# Designing a minibinder for a bacterial amidohydrolase-related protein

The target is a bacterial amidohydrolase-related domain-containing protein.

Target sequence: MKLLKNALIMDYKTKSYKLSNIYYENGIIQKILSEKEIEDLEYEEVIDAEGLYVTSGLIDAHTHLGMKGDSQGFEGIDHNEKNDPITPNMRAIDGINPQDITFVEALQAGITVVGSGPGSTNVIGGQYSCIKTHGTSVDKMIIKFPLAMKVAFGENPKKNYNSKSKTPITRMGIAALLRETIEKTFEYRNNHNRKYDAKLEAMLPVINREIPLKAHVHRGDDILTAIRIAKEFNLDMTLDHCTCITDILDDVLNEKYPLIMGPSLGARGKIELKGKSFKNVALVSEKRDICITTDAPVIPLEYLPICVGLAIENGMDEWKALEAVTINGAKVMKIDEKYGSLEEGKVADIVVWKRKPFVSVTSPKFVIAEGRNIEV

Starting binder: SRLERLAAKIFMARVAMPWLFSLVAKEGGKMTPEQQEQLKEILEKLAKLMKQYDEQKKADAAQ

Here is the predicted structure of the unmutated complex.
Amino acid sequence: MKLLKNALIMDYKTKSYKLSNIYYENGIIQKILSEKEIEDLEYEEVIDAEGLYVTSGLIDAHTHLGMKGDSQGFEGIDHNEKNDPITPNMRAIDGINPQDITFVEALQAGITVVGSGPGSTNVIGGQYSCIKTHGTSVDKMIIKFPLAMKVAFGENPKKNYNSKSKTPITRMGIAALLRETIEKTFEYRNNHNRKYDAKLEAMLPVINREIPLKAHVHRGDDILTAIRIAKEFNLDMTLDHCTCITDILDDVLNEKYPLIMGPSLGARGKIELKGKSFKNVALVSEKRDICITTDAPVIPLEYLPICVGLAIENGMDEWKALEAVTINGAKVMKIDEKYGSLEEGKVADIVVWKRKPFVSVTSPKFVIAEGRNIEV
Amino acid sequence: SRLERLAAKIFMARVAMPWLFSLVAKEGGKMTPEQQEQLKEILEKLAKLMKQYDEQKKADAAQ
Repeated sequence: MKLLKNALIMDYKTKSYKLSNIYYENGIIQKILSEKEIEDLEYEEVIDAEGLYVTSGLIDAHTHLGMKGDSQGFEGIDHNEKNDPITPNMRAIDGINPQDITFVEALQAGITVVGSGPGSTNVIGGQYSCIKTHGTSVDKMIIKFPLAMKVAFGENPKKNYNSKSKTPITRMGIAALLRETIEKTFEYRNNHNRKYDAKLEAMLPVINREIPLKAHVHRGDDILTAIRIAKEFNLDMTLDHCTCITDILDDVLNEKYPLIMGPSLGARGKIELKGKSFKNVALVSEKRDICITTDAPVIPLEYLPICVGLAIENGMDEWKALEAVTINGAKVMKIDEKYGSLEEGKVADIVVWKRKPFVSVTSPKFVIAEGRNIEV
Repeated sequence: SRLERLAAKIFMARVAMPWLFSLVAKEGGKMTPEQQEQLKEILEKLAKLMKQYDEQKKADAAQ
């Protein structure tokens, strides 16, 4: 049994701060008791949180972590296939380098779980993964794979393939290729004499509603096109980035597709990014649960707490902001039975902050990942 | 590239400064000792990142 004592837990469920003792063993939280209740046990390790603020490990549901890392040039870039617009058979876990320094940087900053996978150059980029930020082997780091099927609308696929004089050159072409692939997958599933097709096999979990589409969208009409296609085929889907969602908010608020918003910092290098602002993040969060993302390495993942702080400064409720980088990502990725909060039976991913996070410039004093103390 | 990653880190470290000053203004415009320590940490990190960027730029130019 290990003990983290005098932890001032930021509890989003009660919107309160609870000075507690956290008991964990074999990487799992066993119980959480009041600070006045210390059990007479023989402890393997005792850490004093000194009354400092404590959260669960932070979660970013939309990254390319380990696929676009610290290496120089082409050798280290493994997140985007560019020669065929339809690559559902790409598997994130085959392109993730767990030795990349960005994992250590994320972990030391208190981010313990990420979604990581293909980029947005292709109409269908491939299968996303949910992984820990710690470990030396991707196979031992997997929390959930396949997590989702990455799909992309808007400028990126059309720009890439226009430069090659190939489809898709238009938004119509993007939608047509996506529909065609989904239709072929239904036909493939229904054909009992089918020959193995690696691309259509990779799409089966999508049409079986085992994994969602993970839809890269920025412009309001692209958000609506993604929704239209998901409804046509009765698919699960997450809407990622959603940069201009406020332009069509009334059309989207009654939809139940999870929202993963960001990055909200940086240049508006494309016309479809004109709605990039923390005020929009705050506005949407008043009406719907959201996740906040860095799209790392676009924003280096260790700066996720500052992105949250800027959302709060622009009007986001502090408790909703905590949820947006903890439990909401866990729910969206369907890992919330084991991750996303400090509760009995969940994984011991625990962050002790030097100062109150999200409303001060801070960093972790202690990071516990799967019950192991991480050097920060 | 490594330079691009360092540039992004420098950008984000620079963003932390106006954010800190906005927090100071909301609390009456006078830095607390704790906020003075936050400013020190930002400046130290920025200096370290700028040094790393310059070293990497020289290393890349030598190739």

All structures and binding outcomes here are computational estimates, and none has been measured.

## Step 1

Problem: If we introduce K9A + Q56R + D60L, should we expect improvement on the reference (the best design so far, initially the starting binder)?

Solution: No, expect a large decline. In the reference, binder Lys9 forms salt bridges with target Glu105 and Glu302 and rests against Pro300 and Tyr303, while binder Gln56 and Asp60 only graze the target. The variant cannot be placed reliably, plausibly because alanine lacks lysine's charge and reach.

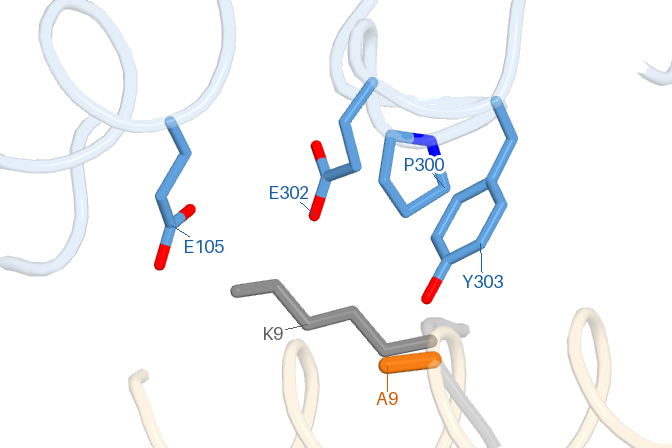
K9A beside target Glu105, Pro300, Glu302 and Tyr303, with the old side chain gray, the new one orange and target residues blue. These views use one predicted model apiece and draw its polar contacts as dashes; some don't hold up in repeat predictions, and the text doesn't count them.

## Step 2

Problem: Is R2S + M12F + Q38N predicted to weaken binding?

Solution: Yes, greatly, and the modelled placement becomes uncertain. In the reference, Arg2 pairs with target Asp70, Met12 nestles among target Leu265, Ile299, Tyr303 and Ile306, and Gln38 hydrogen-bonds to the backbone of target Val361. Serine removes a charge, phenylalanine is stiffer and asparagine is shorter; any could contribute.

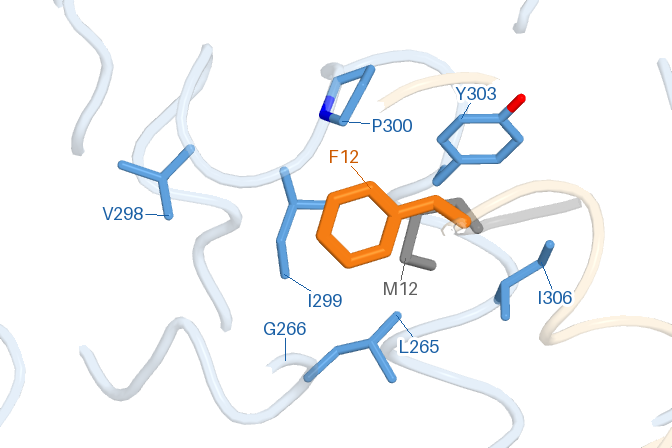
M12F among target Leu265, Ile299, Tyr303 and Ile306.

## Step 3

Problem: Does R14F + W19L + L43M help or hurt predicted binding?

Solution: It hurts. Binder positions 14 and 43 make no lasting target contact. Leu19 keeps tryptophan's packing against target Ile306, Gly309 and Leu310, but loses the stretch from Phe358 to Val361 and the hydrogen bond to Glu313. Contacts also shift elsewhere, so the cause is unclear.

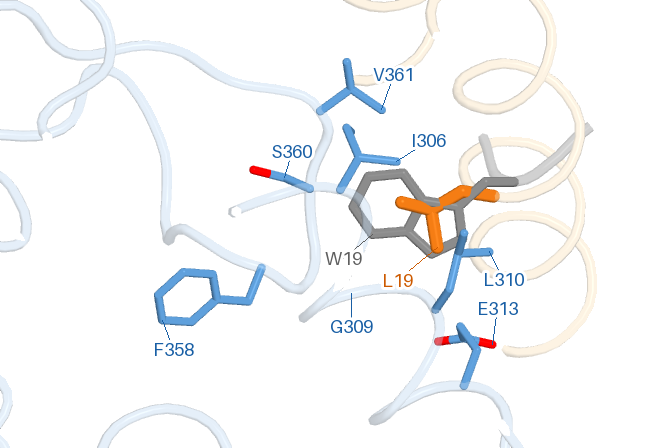
W19L near target Ile306, Gly309, Leu310 and Glu313.

## Step 4

Problem: With R5S + V15I + Q38L, would the modelled binder hold the target more firmly?

Solution: No, far less firmly, and no dependable binding arrangement emerges. Serine cannot reproduce Arg5's salt bridges to target Asp70 and Glu105, and leucine cannot supply Gln38's hydrogen bond. Those losses seem likelier causes than enlarging Val15, which lies against target Leu265.

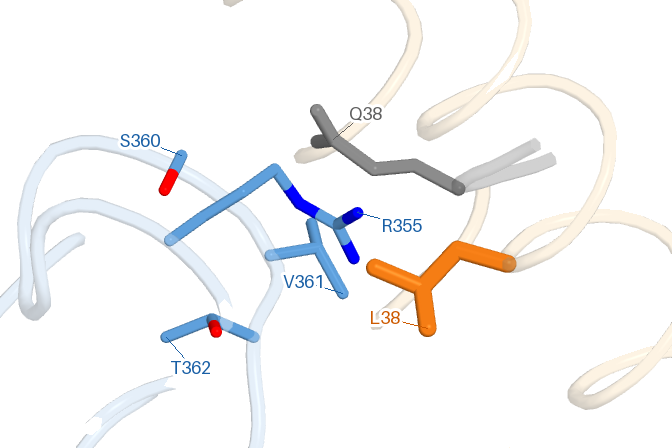
Q38L beside target Arg355, Ser360 and Val361.

## Step 5

Problem: Is the A16L + S22V + Q38N variant expected to bind better or worse than the reference?

Solution: Much worse. Leu16 adds packing on target Ile306 and Val361, but Val22 loses serine's hydrogen bond to target Glu313. Asn38 still bonds to target Val361 yet no longer reaches Arg355. Binder Arg2, Lys9 and Trp19 also shed contacts, suggesting a wider disturbance.

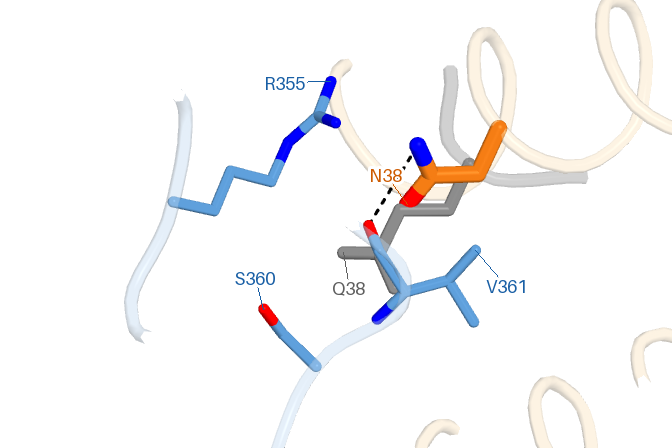
Q38N near target Arg355, Ser360 and Val361.

## Step 6

Problem: Is R5Y + K9I + F11Y bad news for predicted binding?

Solution: Yes, very bad news, with no trustworthy placement. Binder positions 5 and 9 lose the positive charges that complement target Asp70, Glu105 and Glu302. That probably matters more than adding a hydroxyl to Phe11, which touches target Gly266 in the reference.

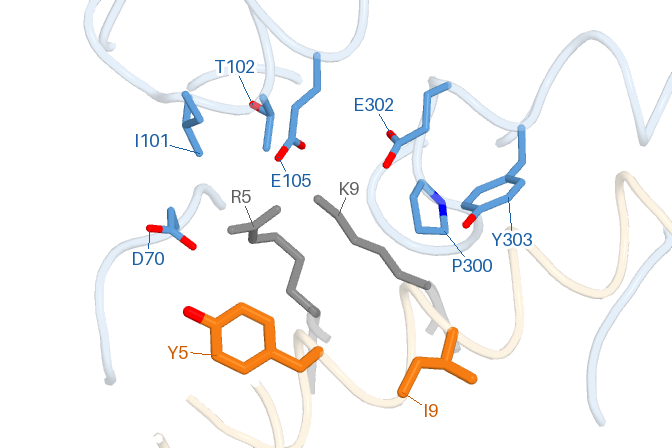
R5Y + K9I, overlaid on the reference pose, near target Asp70, Glu105 and Glu302.

## Step 7

Problem: If we introduce R2Y + A13V + W19D, should we expect the binder to improve?

Solution: No, expect a steep decline and an uncertain position on the target. Aspartate at binder position 19 would bring negative charge to a largely nonpolar patch beside target Glu313, a likely mismatch. Tyr2 also cannot form arginine's salt bridge, while Ala13 only brushes target Tyr303 in the reference.

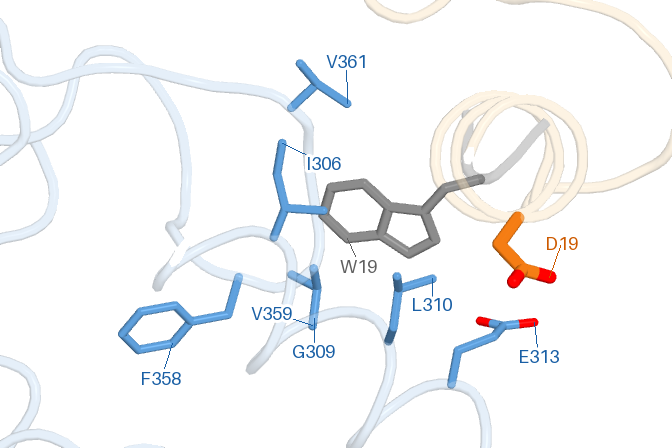
W19D near target Ile306, Leu310, Glu313 and Val361.

## Step 8

Problem: Is P18E + L23I + E34S predicted to weaken binding?

Solution: No, it is predicted to strengthen it, and this variant becomes the reference. The contacts offer little explanation: Glu18 has no lasting partner, Ile23 only grazes the target, and Ser34 gives up a salt bridge to target Arg355. Replacing proline may regularize the first helix, where Ala16 now packs against target Ile306.

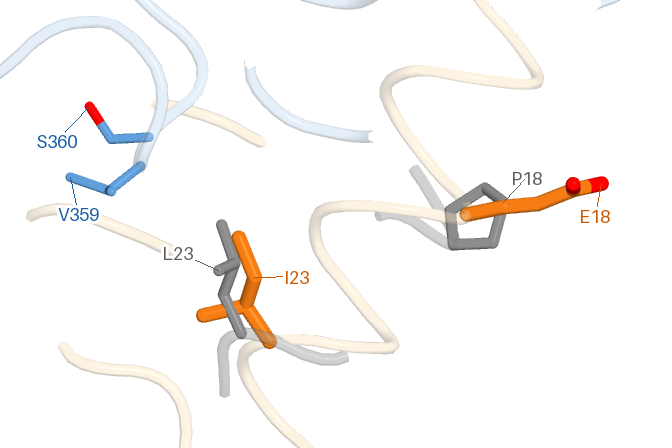
L23I + P18E, with target Val359 and Ser360.

## Step 9

Problem: Does K9Y + M12Y + Q38M help or hurt predicted binding?

Solution: It hurts badly. Tyr9 trades lysine's salt bridges for a hydrogen bond to target Glu105. Tyr12 keeps methionine's partners and adds target Pro300, while Met38 loses the hydrogen bond to target Val361. Extra packing apparently cannot make up for these polar interactions.

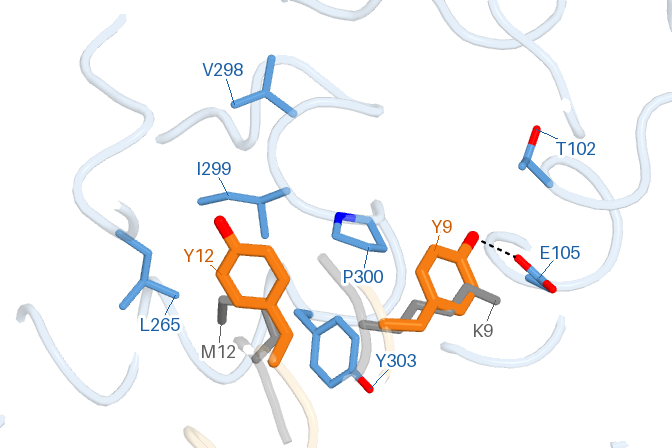
M12Y + K9Y near target Glu105, Leu265, Pro300 and Tyr303.

## Step 10

Problem: With R5T + W19A + Q38M, would the modelled binder hold on more firmly?

Solution: No, far less firmly, and its placement is unreliable. Thr5 lacks arginine's charge, Met38 lacks glutamine's amide, and Ala19 is probably too small to cover the patch around target Ile306 and Leu310. Their separate effects are unknown.

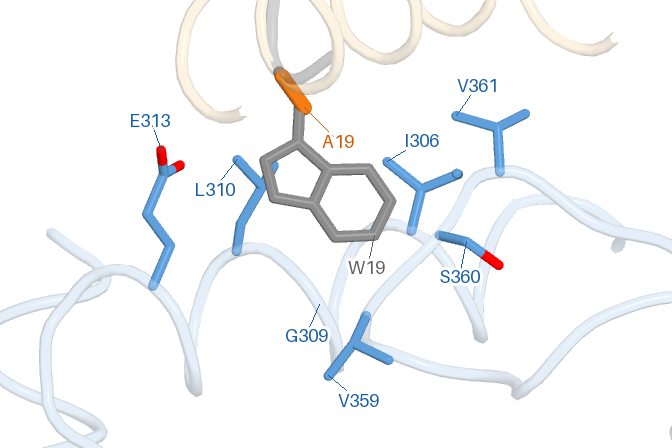
W19A, overlaid on the reference pose, near target Ile306, Leu310 and Val361.

## Step 11

Problem: Is the L20F + S22G + E37D variant expected to bind better or worse than the reference?

Solution: Neither; about the same, so the reference stays. Phe20 gains packing on target Val361, Gly22 loses the hydrogen bond to target Glu313, and position 37 remains peripheral. Binder Trp19 gains a hydrogen bond to the backbone of target Gly309. These changes may cancel, or each may matter little.

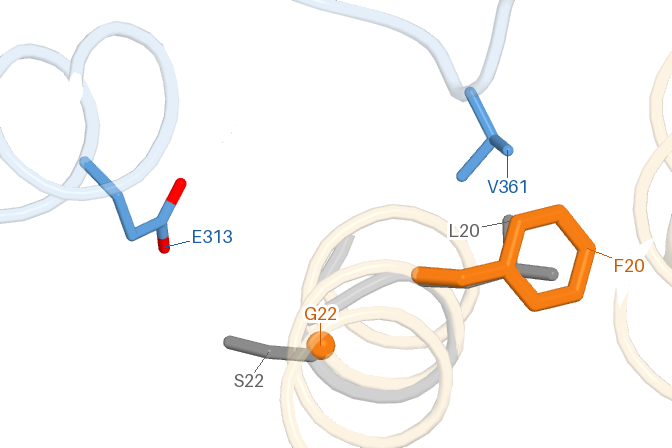
L20F + S22G near target Glu313 and Val361.

## Step 12

Problem: Is K9Y + Q38P + E41D bad news for predicted binding?

Solution: Yes, very bad news. Tyr9 again gives up lysine's salt bridges. Pro38 loses the hydrogen bond to target Val361 and may distort the second helix. Asp41 keeps glutamate's charge but loses its salt bridge to target Arg355, presumably by being shorter.

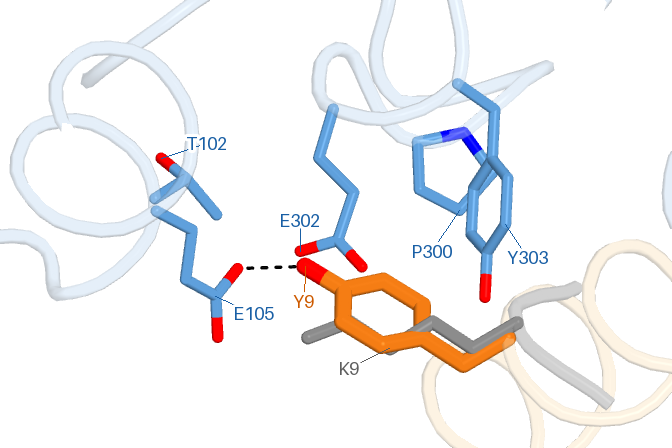
K9Y beside target Glu105, Pro300 and Glu302.

## Step 13

Problem: If we introduce K9Y + A13D + Q38K, should we expect improvement?

Solution: No, expect a large decline. Asp13 gains a hydrogen bond to target Tyr303, but neutral Tyr9 cannot pair charges with target Glu105 and Glu302. Lys38 loses the bond to target Val361 and leaves Arg355, perhaps repelled by its like charge.

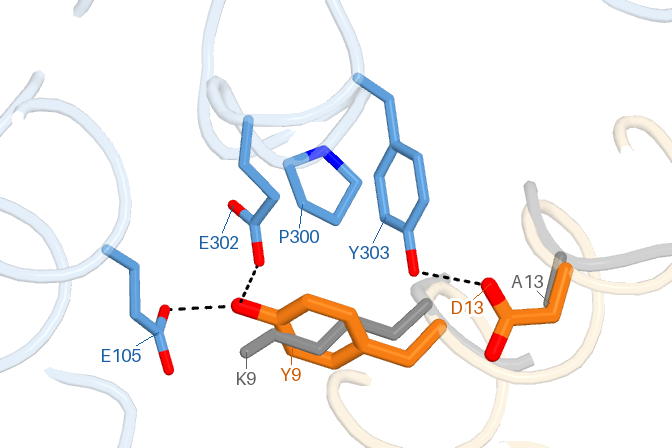
K9Y + A13D near target Glu105, Glu302 and Tyr303.

## Step 14

Problem: Is R5K + L20F + E41Q predicted to weaken binding?

Solution: Yes, greatly. Though still positive, Lys5 loses the salt bridges to target Asp70 and Glu105, suggesting that arginine's reach and broad charged tip matter. Gln41 reduces the salt bridge with target Arg355 to a hydrogen bond. Phe20, tolerated in step 11, is a less likely cause.

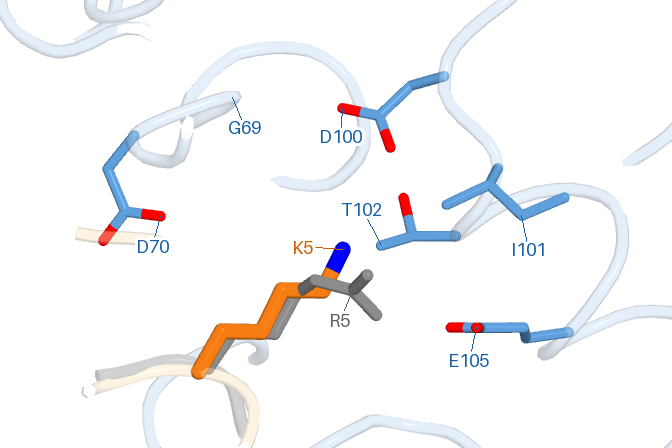
R5K near target Asp70, Asp100, Thr102 and Glu105.

## Step 15

Problem: Does A13S + W19L + K26R help or hurt predicted binding?

Solution: It helps, and this variant becomes the reference. Leu19 covers less than tryptophan but retains target Ile306, Gly309, Leu310 and Glu313, while binder Ile23 settles against Glu313 and Val359. Arg26 preserves lysine's salt bridge to target Glu313, and Ser13 remains marginal. W19L also appears in step 3's decline, so its value may depend on its neighbors, or the gain may come from the other substitutions.

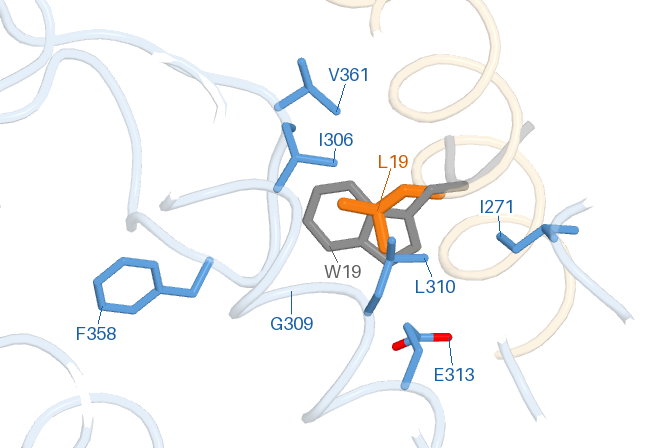
W19L against target Ile306, Gly309, Leu310 and Glu313.

## Step 16

Problem: With R5V + K9R + M12Q, would the modelled binder hold on more firmly?

Solution: No, far less firmly. Val5 loses its predecessor's salt bridges, although Arg9 keeps lysine's and adds target Asp70. Gln12 puts a polar amide among mostly nonpolar neighbors and loses target Ile306. Rearranged charge pairing apparently does not offset these changes.

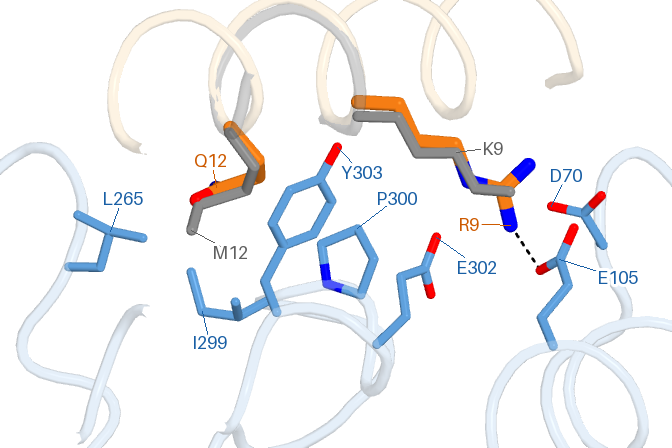
K9R + M12Q near target Asp70, Glu105, Leu265 and Tyr303.

## Step 17

Problem: Is the R2Y + E18W + Q38W variant expected to bind better or worse than the reference?

Solution: Much worse. Tyr2 loses the salt bridge to target Asp70, and Trp18 loses the contact that Glu18 now makes with target Ile271. Trp38 packs against target Val361 without glutamine's hydrogen bond. Aromatic bulk seems a poor exchange for these interactions.

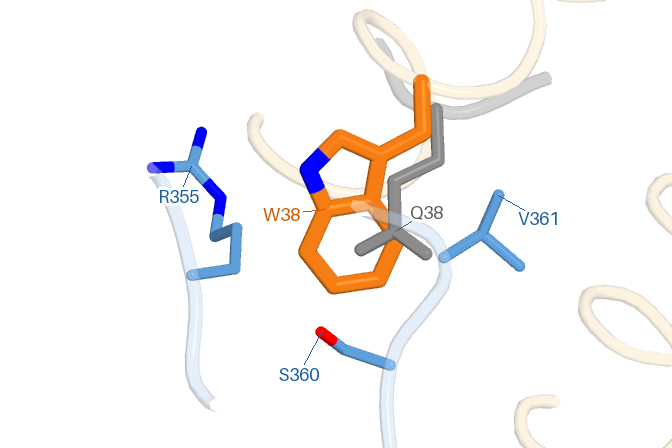
Q38W beside target Arg355, Ser360 and Val361.

## The final design and what the target wants

The best design comes from step 15 and carries A13S + P18E + W19L + L23I + K26R + E34S. It has a confidently modelled interface and is predicted to bind far better than the starting binder.

Final binder: SRLERLAAKIFMSRVAMELLFSIVAREGGKMTPSQQEQLKEILEKLAKLMKQYDEQKKADAAQ

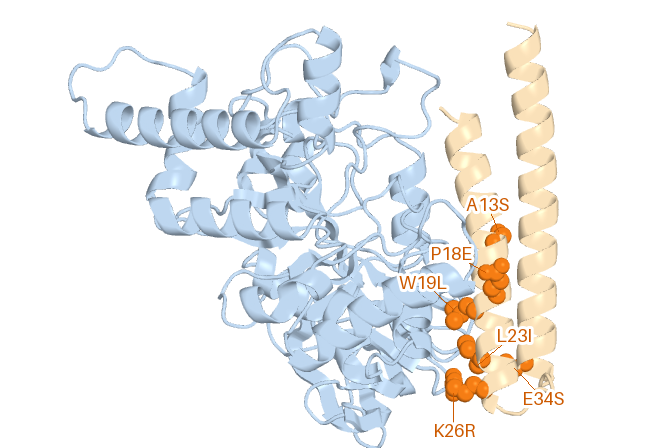
The final complex, with the target pale blue, the binder pale orange and side chains that differ from the start as orange spheres.

Because substitutions always come in groups, preferences at single positions are inferences. On the binder's first helix, the predictions favor long, positive side chains at Arg2, Arg5 and Lys9, facing target Asp70, Glu105 and Glu302. They favor flexible, nonpolar Met12 against target Leu265, Ile299, Tyr303 and Ile306. Position 19 suits a sizeable hydrophobic residue against target Ile306 and Leu310, with leucine and neighboring Ile23 in the best design. Arg26 complements target Glu313.

On the second helix, the predictions favor Gln38 bonding to the backbone of target Val361, and Glu41 reaching target Arg355. They disfavor neutralizing or shortening the charged residues at binder positions 2, 5, 9 and 41, putting alanine or aspartate at 19, and replacing Met12 or Gln38, even with side chains that touch more of the target.